Scientist: The target is an Actinomycetota protein containing an integration host factor-like helix-two turn-helix domain, and the binder is a nanobody.

The target sequence, possibly just one domain, is: MATSPAGINTREVAISAVLELRVAMNKVLEQIASGDRSLSTVMQTSDELPLTQLYVVKALESFSHIGKIRARQVLDELKISHKQKVGALTQKQRQLIIEALK

The starting nanobody, numbered sequentially along its chain, is: QVQLQESGGGLVQAGGSLRLSCTTSGFSSNILSVSWFRQAPGEEREFVGAILGFVGATYYADSVKGRFTISRDNAKNTFYLQMNSLKTEDTAVYYCAAAVLNPDSDDKDDYNEYWGQGTQVTVSS

Predicted complex (target, then binder):
């Protein structure tokens, strides 16, 4: 954020928001890895921007009991793109992921 | 498309308070930030303050710091500008503006800017 609020414009505010979003996304991944968020909670949340902007493969692989290989195998079996965002998952996809990885 | 609508403007005496609302419709989960600006006749548009759409951090121009507060009600898709201890120099048209992520882009710098129509605030002595 610029140091002079009088000179701030919408682009400067948006740039700051993007930087904080990237930090918040990493924090969500840490919460997943530490067990502070369950798979069902992650799949059922639809209005938390740092969560909905994560790639589904990144979110799934961050669960300590799932890992990179199983996350990718399940997404491949369900025909879900690894780079589909969590926020773009359909309810059917969310249910299938939960069932496959429960 | 995100649409913004300001409300709550009007006439108020110096020293008084007024709360402006900026109601959003559309893809509210993609909002990076909401900013308030104001413009008095014959002057350039001036930054008033902003709130980040996910963390809730707020920023204010020096001229309003301590008197104005920005907040958000996620349930109502509404952002507020609470204006206390109003002065005649706060008289202006107040605008809200939003930066909204493009949902089809992997680039988080790919956002669109939307503006409300403005609401008049007049502070009388």
């Amino acid at each position: 954020m610029a140091t002079s609020p009088a000179g701030i414009n919408t682009r400067e505010v948006a740039i700051s928001a993007v930087l904080e979003l990237r930090v918040a996304m990493n924090k969500v991944l840490e919460q997943i890895a530490s067990g502070d968020r369950s798979l069902s909670t992650v799949m059922q949340t639809s209005d938390e921007l740092p969560l909905t902007q994560l790639y589904v493969v990144k979110a799934l692989e961050s669960f300590s009991h799932i890992g990179k290989i199983r996350a990718r195998q399940v997404l491949d079996e369900l025909k879900i793109s690894h780079k589909q965002k969590v926020g773009a998952l359909t309810q059917k996809q969310r249910q299938l992921i939960i069932e496959a990885l429960k | 498309q995100v649409q913004l609508q300001e409300s709550g403007g009007g006439l108020v005496q110096a020293g008084g308070s007024l709360r402006l609302s900026c109601t959003t419709s559309g893809f509210s989960s993609n909002i990076l930030s909401v900013s308030w600006f104001r413009q008095a006749p014959g002057e350039e548009r001036e930054f008033v303050g902003a709130i980040l759409g996910f963390v809730g951090a707020t920023y204010y121009a020096d001229s309003v710091k301590g008197r104005f507060t920005i907040s958000r009600d996620n349930a109502k898709n509404t952002f507020y500008l609470q204006m206390n201890s109003l002065k005649t120099e706060d008289t202006a048209v107040y605008y809200c503006a939003a930066a909204v992520l493009n949902p089809d882009s992997d680039d988080k710098d790919d956002y669109n800017e939307y503006w409300g129509q403005g609401t008049q605030v007049t502070v009388s002595s």

Where is the site?

Colleague: Mainly on a target helix bearing nonpolar Val13, Ala14, Ala17, Val18 and Leu21 beside charged Glu20 and Arg22. The structures and outcomes are all computed predictions, untested by experiment.

Scientist: In the binder, is alanine 97 to lysine with lysine 108 to tryptophan an improvement or a regression?

Colleague: A large predicted regression. In CDR3, Ala97 grazes target Thr10, while Lys108 rests against target Leu21 and Met25. The variant cannot be placed reliably. Either bulkier replacement might crowd the interface.

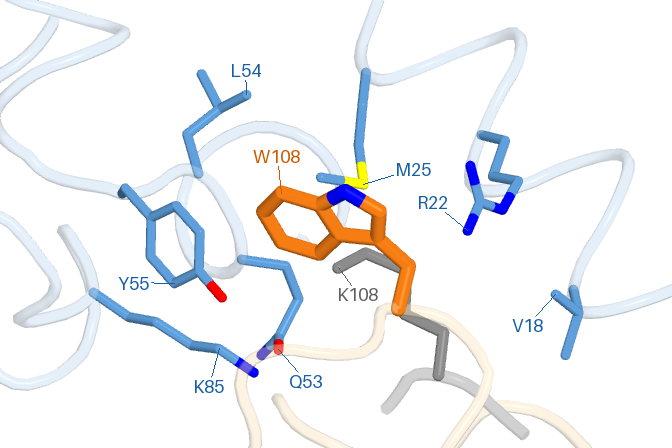
Lysine 108 to tryptophan near target Met25 and Lys85, with the old side chain gray, the new orange and target residues blue. Each close-up shows one of several predicted models, with close polar atoms joined by dashes; the text goes by what most predictions agree on, which may be fewer bonds.

Scientist: Does alanine 99 to leucine with tyrosine 111 to glutamate improve binding?

Colleague: No, it is predicted to be far worse. Both original CDR3 residues meet target Ala14, Ala99 only lightly. No dependable structure emerges, but crowding or charge at this nonpolar spot could be responsible.

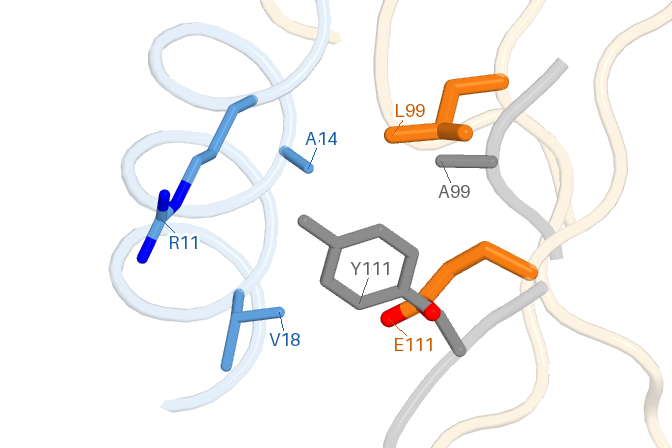
Alanine 99 to leucine and tyrosine 111 to glutamate, near target Ala14.

Scientist: Would valine 55 to lysine loosen the hold?

Colleague: No, the predicted hold is about the same. Val55 in CDR2 brushes target Glu20. Lysine finds no lasting contact despite its opposite charge.

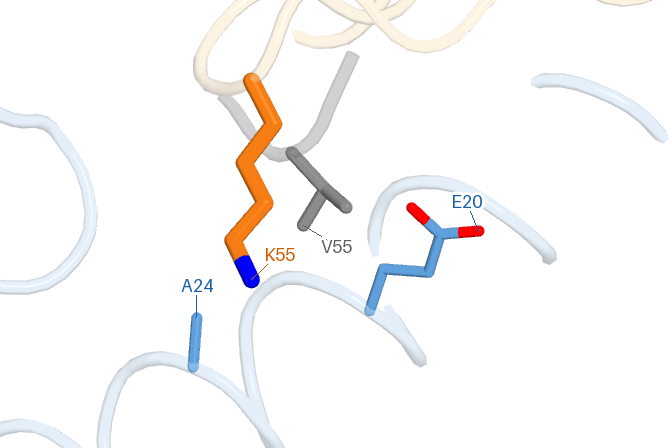
Valine 55 to lysine, near target Glu20 and Ala24.

Scientist: Does serine 33 to alanine with alanine 99 to glycine help, hurt or do neither?

Colleague: It hurts predicted binding. Ser33 in CDR1 skims target Val13, Ala14 and Ala17, and Ala99 also borders that Ala14. The variant's placement is uncertain, though trimming these side chains may leave gaps.

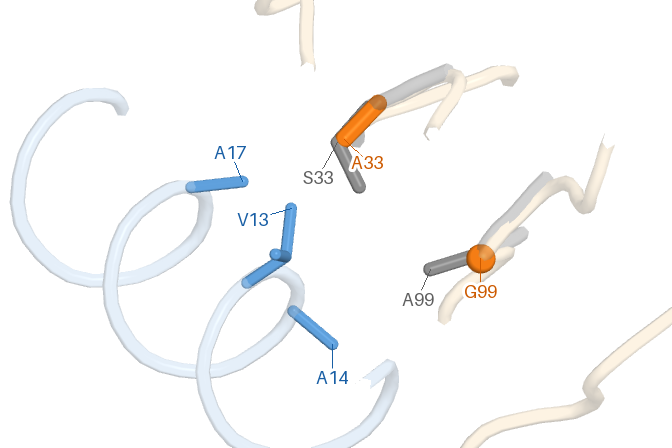
Serine 33 to alanine and alanine 99 to glycine, near target Ala14.

Scientist: Is phenylalanine 54 to valine with alanine 99 to phenylalanine a step forward or back?

Colleague: A predicted step back. Phe54 in CDR2 spans target Ala17, Glu20, Leu21, Ala24, Leu49 and Pro50. Valine probably cannot cover that patch, and Phe99 may be too large, but no reliable structure settles it.

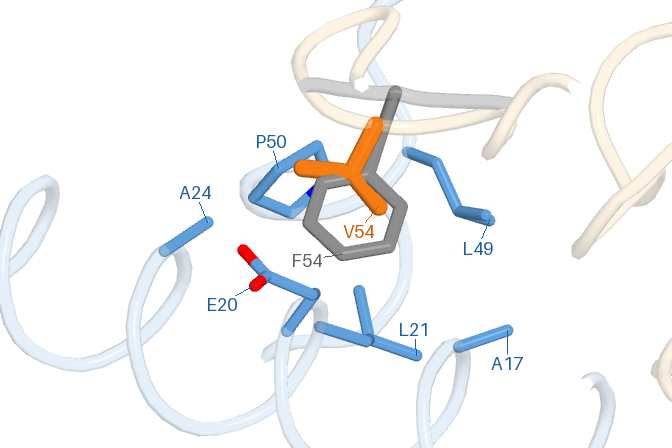
Phenylalanine 54 to valine, near target Leu21, Leu49 and Pro50.

Scientist: Is serine 35 to tryptophan with aspartate 109 to arginine an improvement?

Colleague: No, modelled binding is neither better nor worse. Both original residues make only glancing contact. The binder shifts, with Trp35 against target Thr10, Val13 and Ala14, and Arg109 against target Val18. Repulsion between Arg109 and target Arg22, plus contacts lost elsewhere, may cancel the gains.

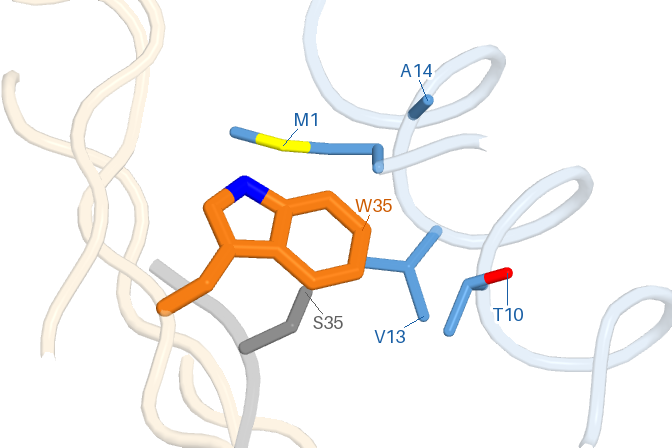
Serine 35 to tryptophan, near target Thr10, Val13 and Ala14.

Scientist: Would leucine 32 to isoleucine with tyrosine 59 to tryptophan weaken the grip?

Colleague: No, the expected grip is similar. Position 32 keeps target Ala17 but loses Val18. Position 59 trades target Met1 and a hydrogen bond to Glu20 for Val13 and Ser16, apparently an even exchange overall.

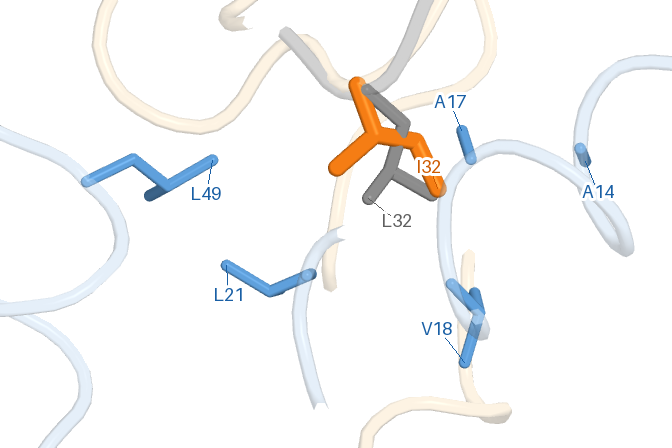
Leucine 32 to isoleucine, near target Ala17 and Val18.

Scientist: How do you rate valine 55 to isoleucine?

Colleague: Neutral, by prediction. The longer side chain settles against target Glu20, which valine only brushes, but that seems to add little.

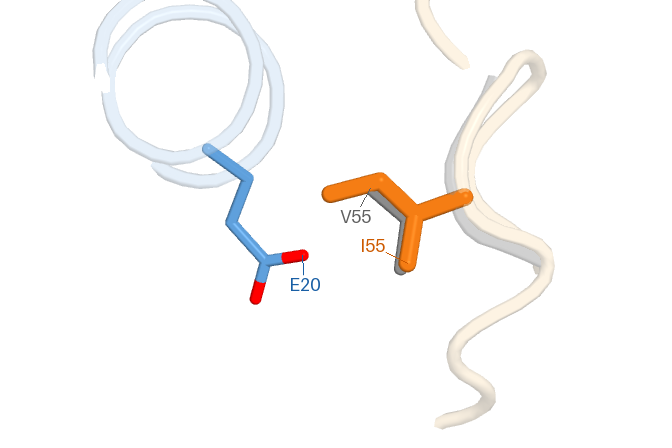
Valine 55 to isoleucine, near target Glu20.

Scientist: Is serine 33 to threonine with leucine 52 to valine better or worse?

Colleague: Neither, it is predicted to perform on par. Thr33 makes fuller contact with target Val13, while Val52 keeps target Ala17 but loses Glu20. Gains and losses may balance.

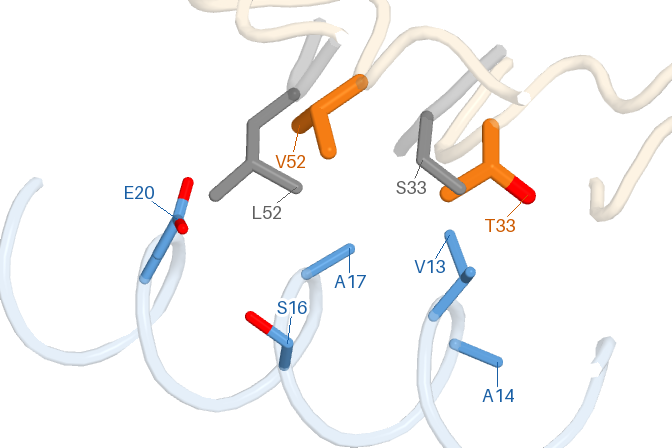
Serine 33 to threonine and leucine 52 to valine, near target Val13, Ala17 and Glu20.

Scientist: Does tyrosine 59 to glutamine with tyrosine 111 to leucine improve binding?

Colleague: No, it is a predicted regression. Tyr59 meets target Met1 and Glu20, and Tyr111 covers target Ala14. Losing either ring could cost packing, although the new contacts are uncertain.

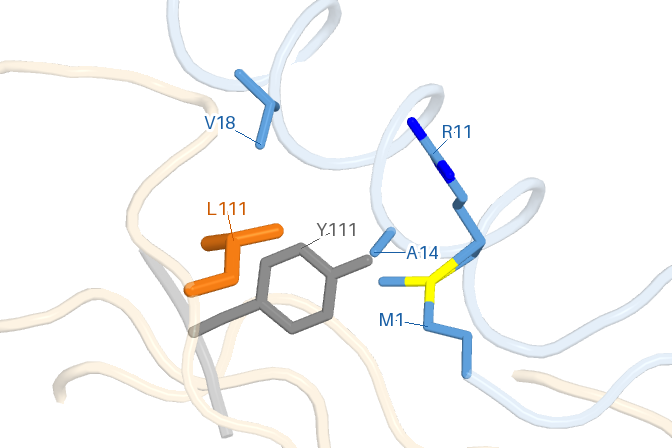
Tyrosine 111 to leucine, near target Ala14 and Val18.

Scientist: Would you expect valine 55 to glutamine to loosen the hold?

Colleague: No, the computed hold is essentially unchanged. Glutamine grazes target Glu20, as valine does, and also Ala24. Binder position 55 looks peripheral and tolerant.

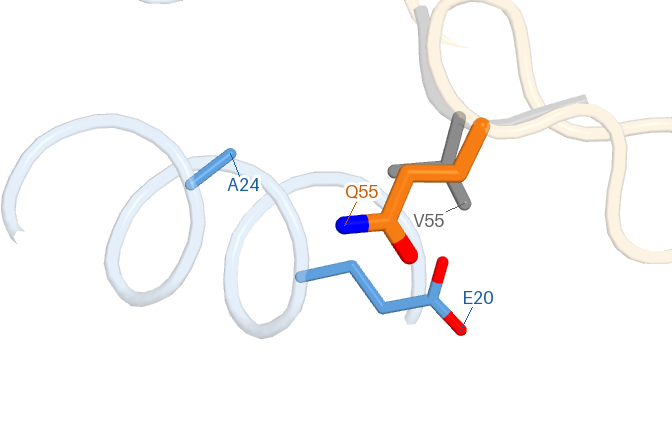
Valine 55 to glutamine, near target Glu20 and Ala24.

Scientist: Does serine 33 to arginine with leucine 52 to valine help or hurt?

Colleague: It hurts predicted binding badly, leaving no trustworthy structure. Val52 is tolerated alongside Thr33, which points to arginine. Its long, charged side chain probably suits target Val13, Ala14 and Ala17 poorly.

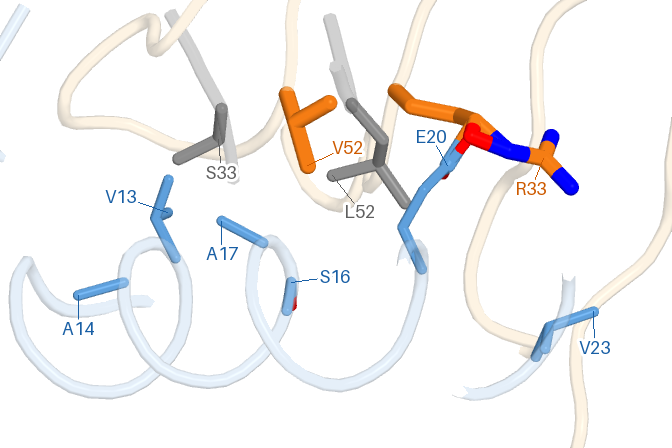
Serine 33 to arginine and leucine 52 to valine, near target Val13, Ala14 and Ala17.

Scientist: Is leucine 32 to tyrosine with serine 33 to leucine an improvement or a regression?

Colleague: A large computed regression. Leu32 lies against target Ala17 and Val18, with Ser33 skimming the same helix. The enlarged pair may not fit, but its placement is unclear and neither change can be blamed alone.

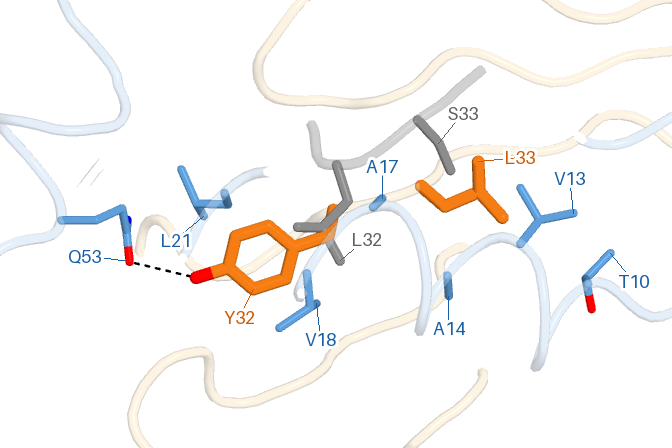
Leucine 32 to tyrosine and serine 33 to leucine, near target Ala17 and Val18.

Scientist: Does alanine 57 to isoleucine improve on the best design so far, still the starting one?

Colleague: Yes, predicted binding improves, and the change carries forward. Ala57 in CDR2 hardly reaches target Glu20, whereas isoleucine presses against it. Packing, perhaps along the glutamate's carbon stem, seems to outweigh the loss of binder Tyr59's hydrogen bond to it.

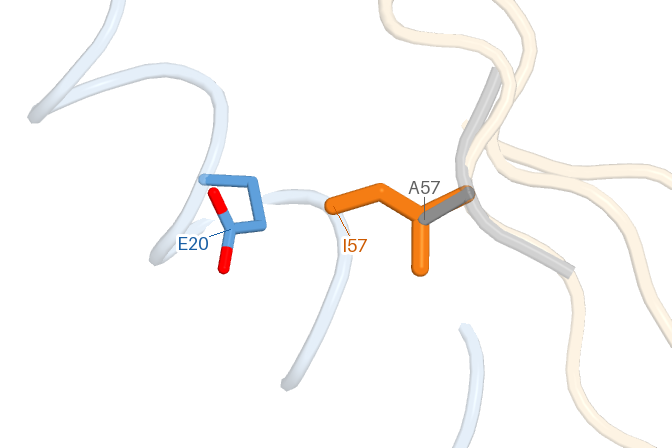
Alanine 57 to isoleucine, near target Glu20.

Scientist: Would serine 33 to valine loosen that design's hold?

Colleague: No, the modelled hold is similar, so serine stays. Valine sits more snugly against target Val13 and Ala17, but binder Phe54 loses that alanine, possibly offsetting the gain.

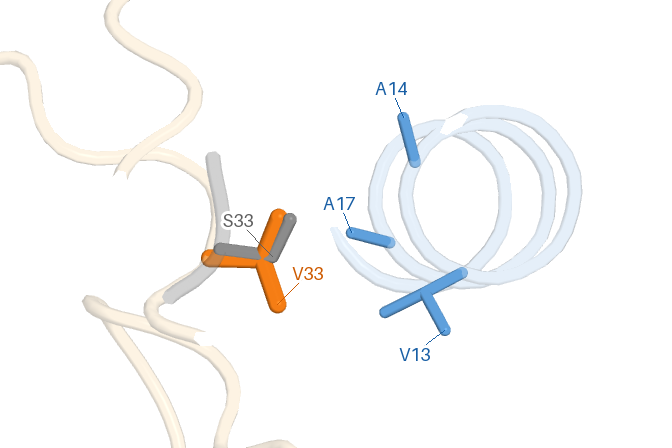
Serine 33 to valine, near target Val13 and Ala17.

Scientist: How do you rate serine 33 to leucine with lysine 108 to leucine?

Colleague: It helps predicted binding, and both changes are kept. Leu33 reaches target Asn9. Lys108 rests on target Met25, whereas Leu108 nestles against target Val18, Leu21 and Arg22. An uncharged, oily side chain plausibly suits that patch, though the two changes' effects cannot be separated.

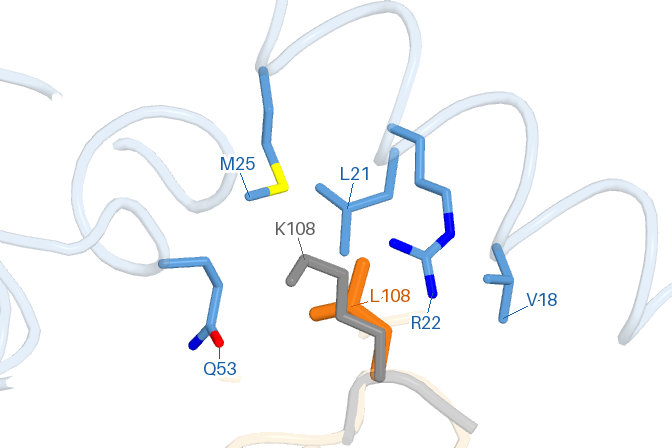
Lysine 108 to leucine, near target Val18, Leu21 and Arg22.

Scientist: Is asparagine 30 to glycine with glycine 56 to proline better or worse than the best design so far?

Colleague: Better, by prediction, so both stay. Asn30 in CDR1 brushes target Leu49 and Gln53, and glycine only the leucine. Position 56 in CDR2 has no persistent contact before or after. Contacts do not explain the gain, though altered loop shape might.

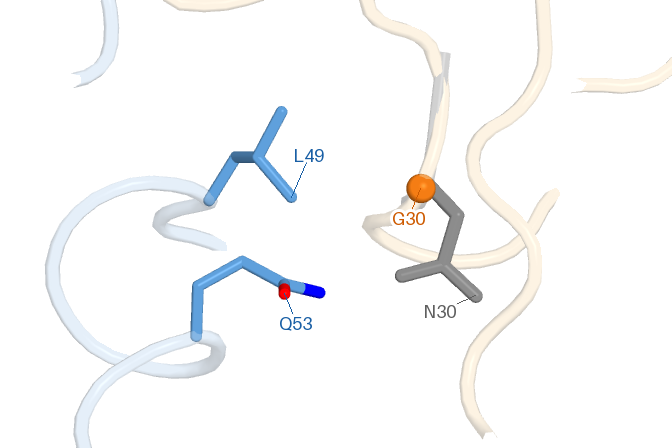
Asparagine 30 to glycine, near target Leu49 and Gln53.

Scientist: Which design is best overall?

Colleague: The one carrying Gly30, Leu33, Pro56, Ile57 and Leu108. It is predicted to bind far better than the start, with moderate confidence in its interface.

Its sequence is: QVQLQESGGGLVQAGGSLRLSCTTSGFSSGILLVSWFRQAPGEEREFVGAILGFVPITYYADSVKGRFTISRDNAKNTFYLQMNSLKTEDTAVYYCAAAVLNPDSDDLDDYNEYWGQGTQVTVSS

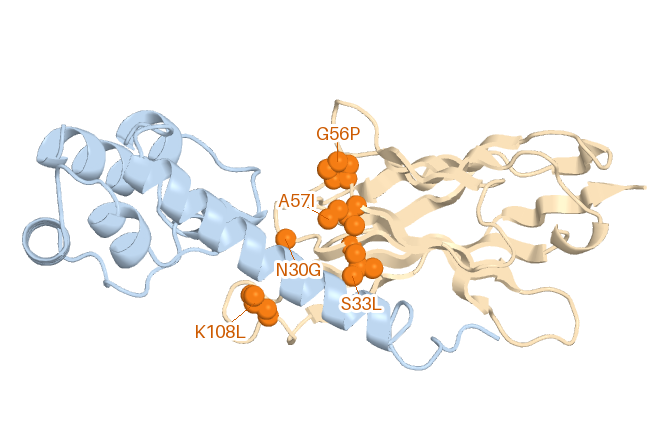
The final complex, with the target pale blue, the binder pale orange and side chains that differ from the start as orange spheres.

Scientist: What does this target want from a binder?

Colleague: The predictions favor nonpolar cover along its helix. That means binder Leu32 on target Ala17 and Leu21, binder Leu108 around target Val18, and binder Leu52 and Ile57 against target Glu20. Binder Leu33 ends up with Tyr111 on target Ala14, while aromatic Phe54 bridges target Leu21 and Leu49. Polar residues add hydrogen bonds, from binder Asp106 to target Tyr55 and, through a backbone contact, from binder Ser105 to target Lys85.

On the binder, the predictions also favor Gly30 paired with Pro56, and leave position 55 fairly free. They argue against arginine at 33. Less certainly, since those changes come in pairs, they favor keeping alanine at 97 and 99, avoiding tyrosine at 32 and tryptophan at 108, and preserving the aromatic rings at 54 and 111.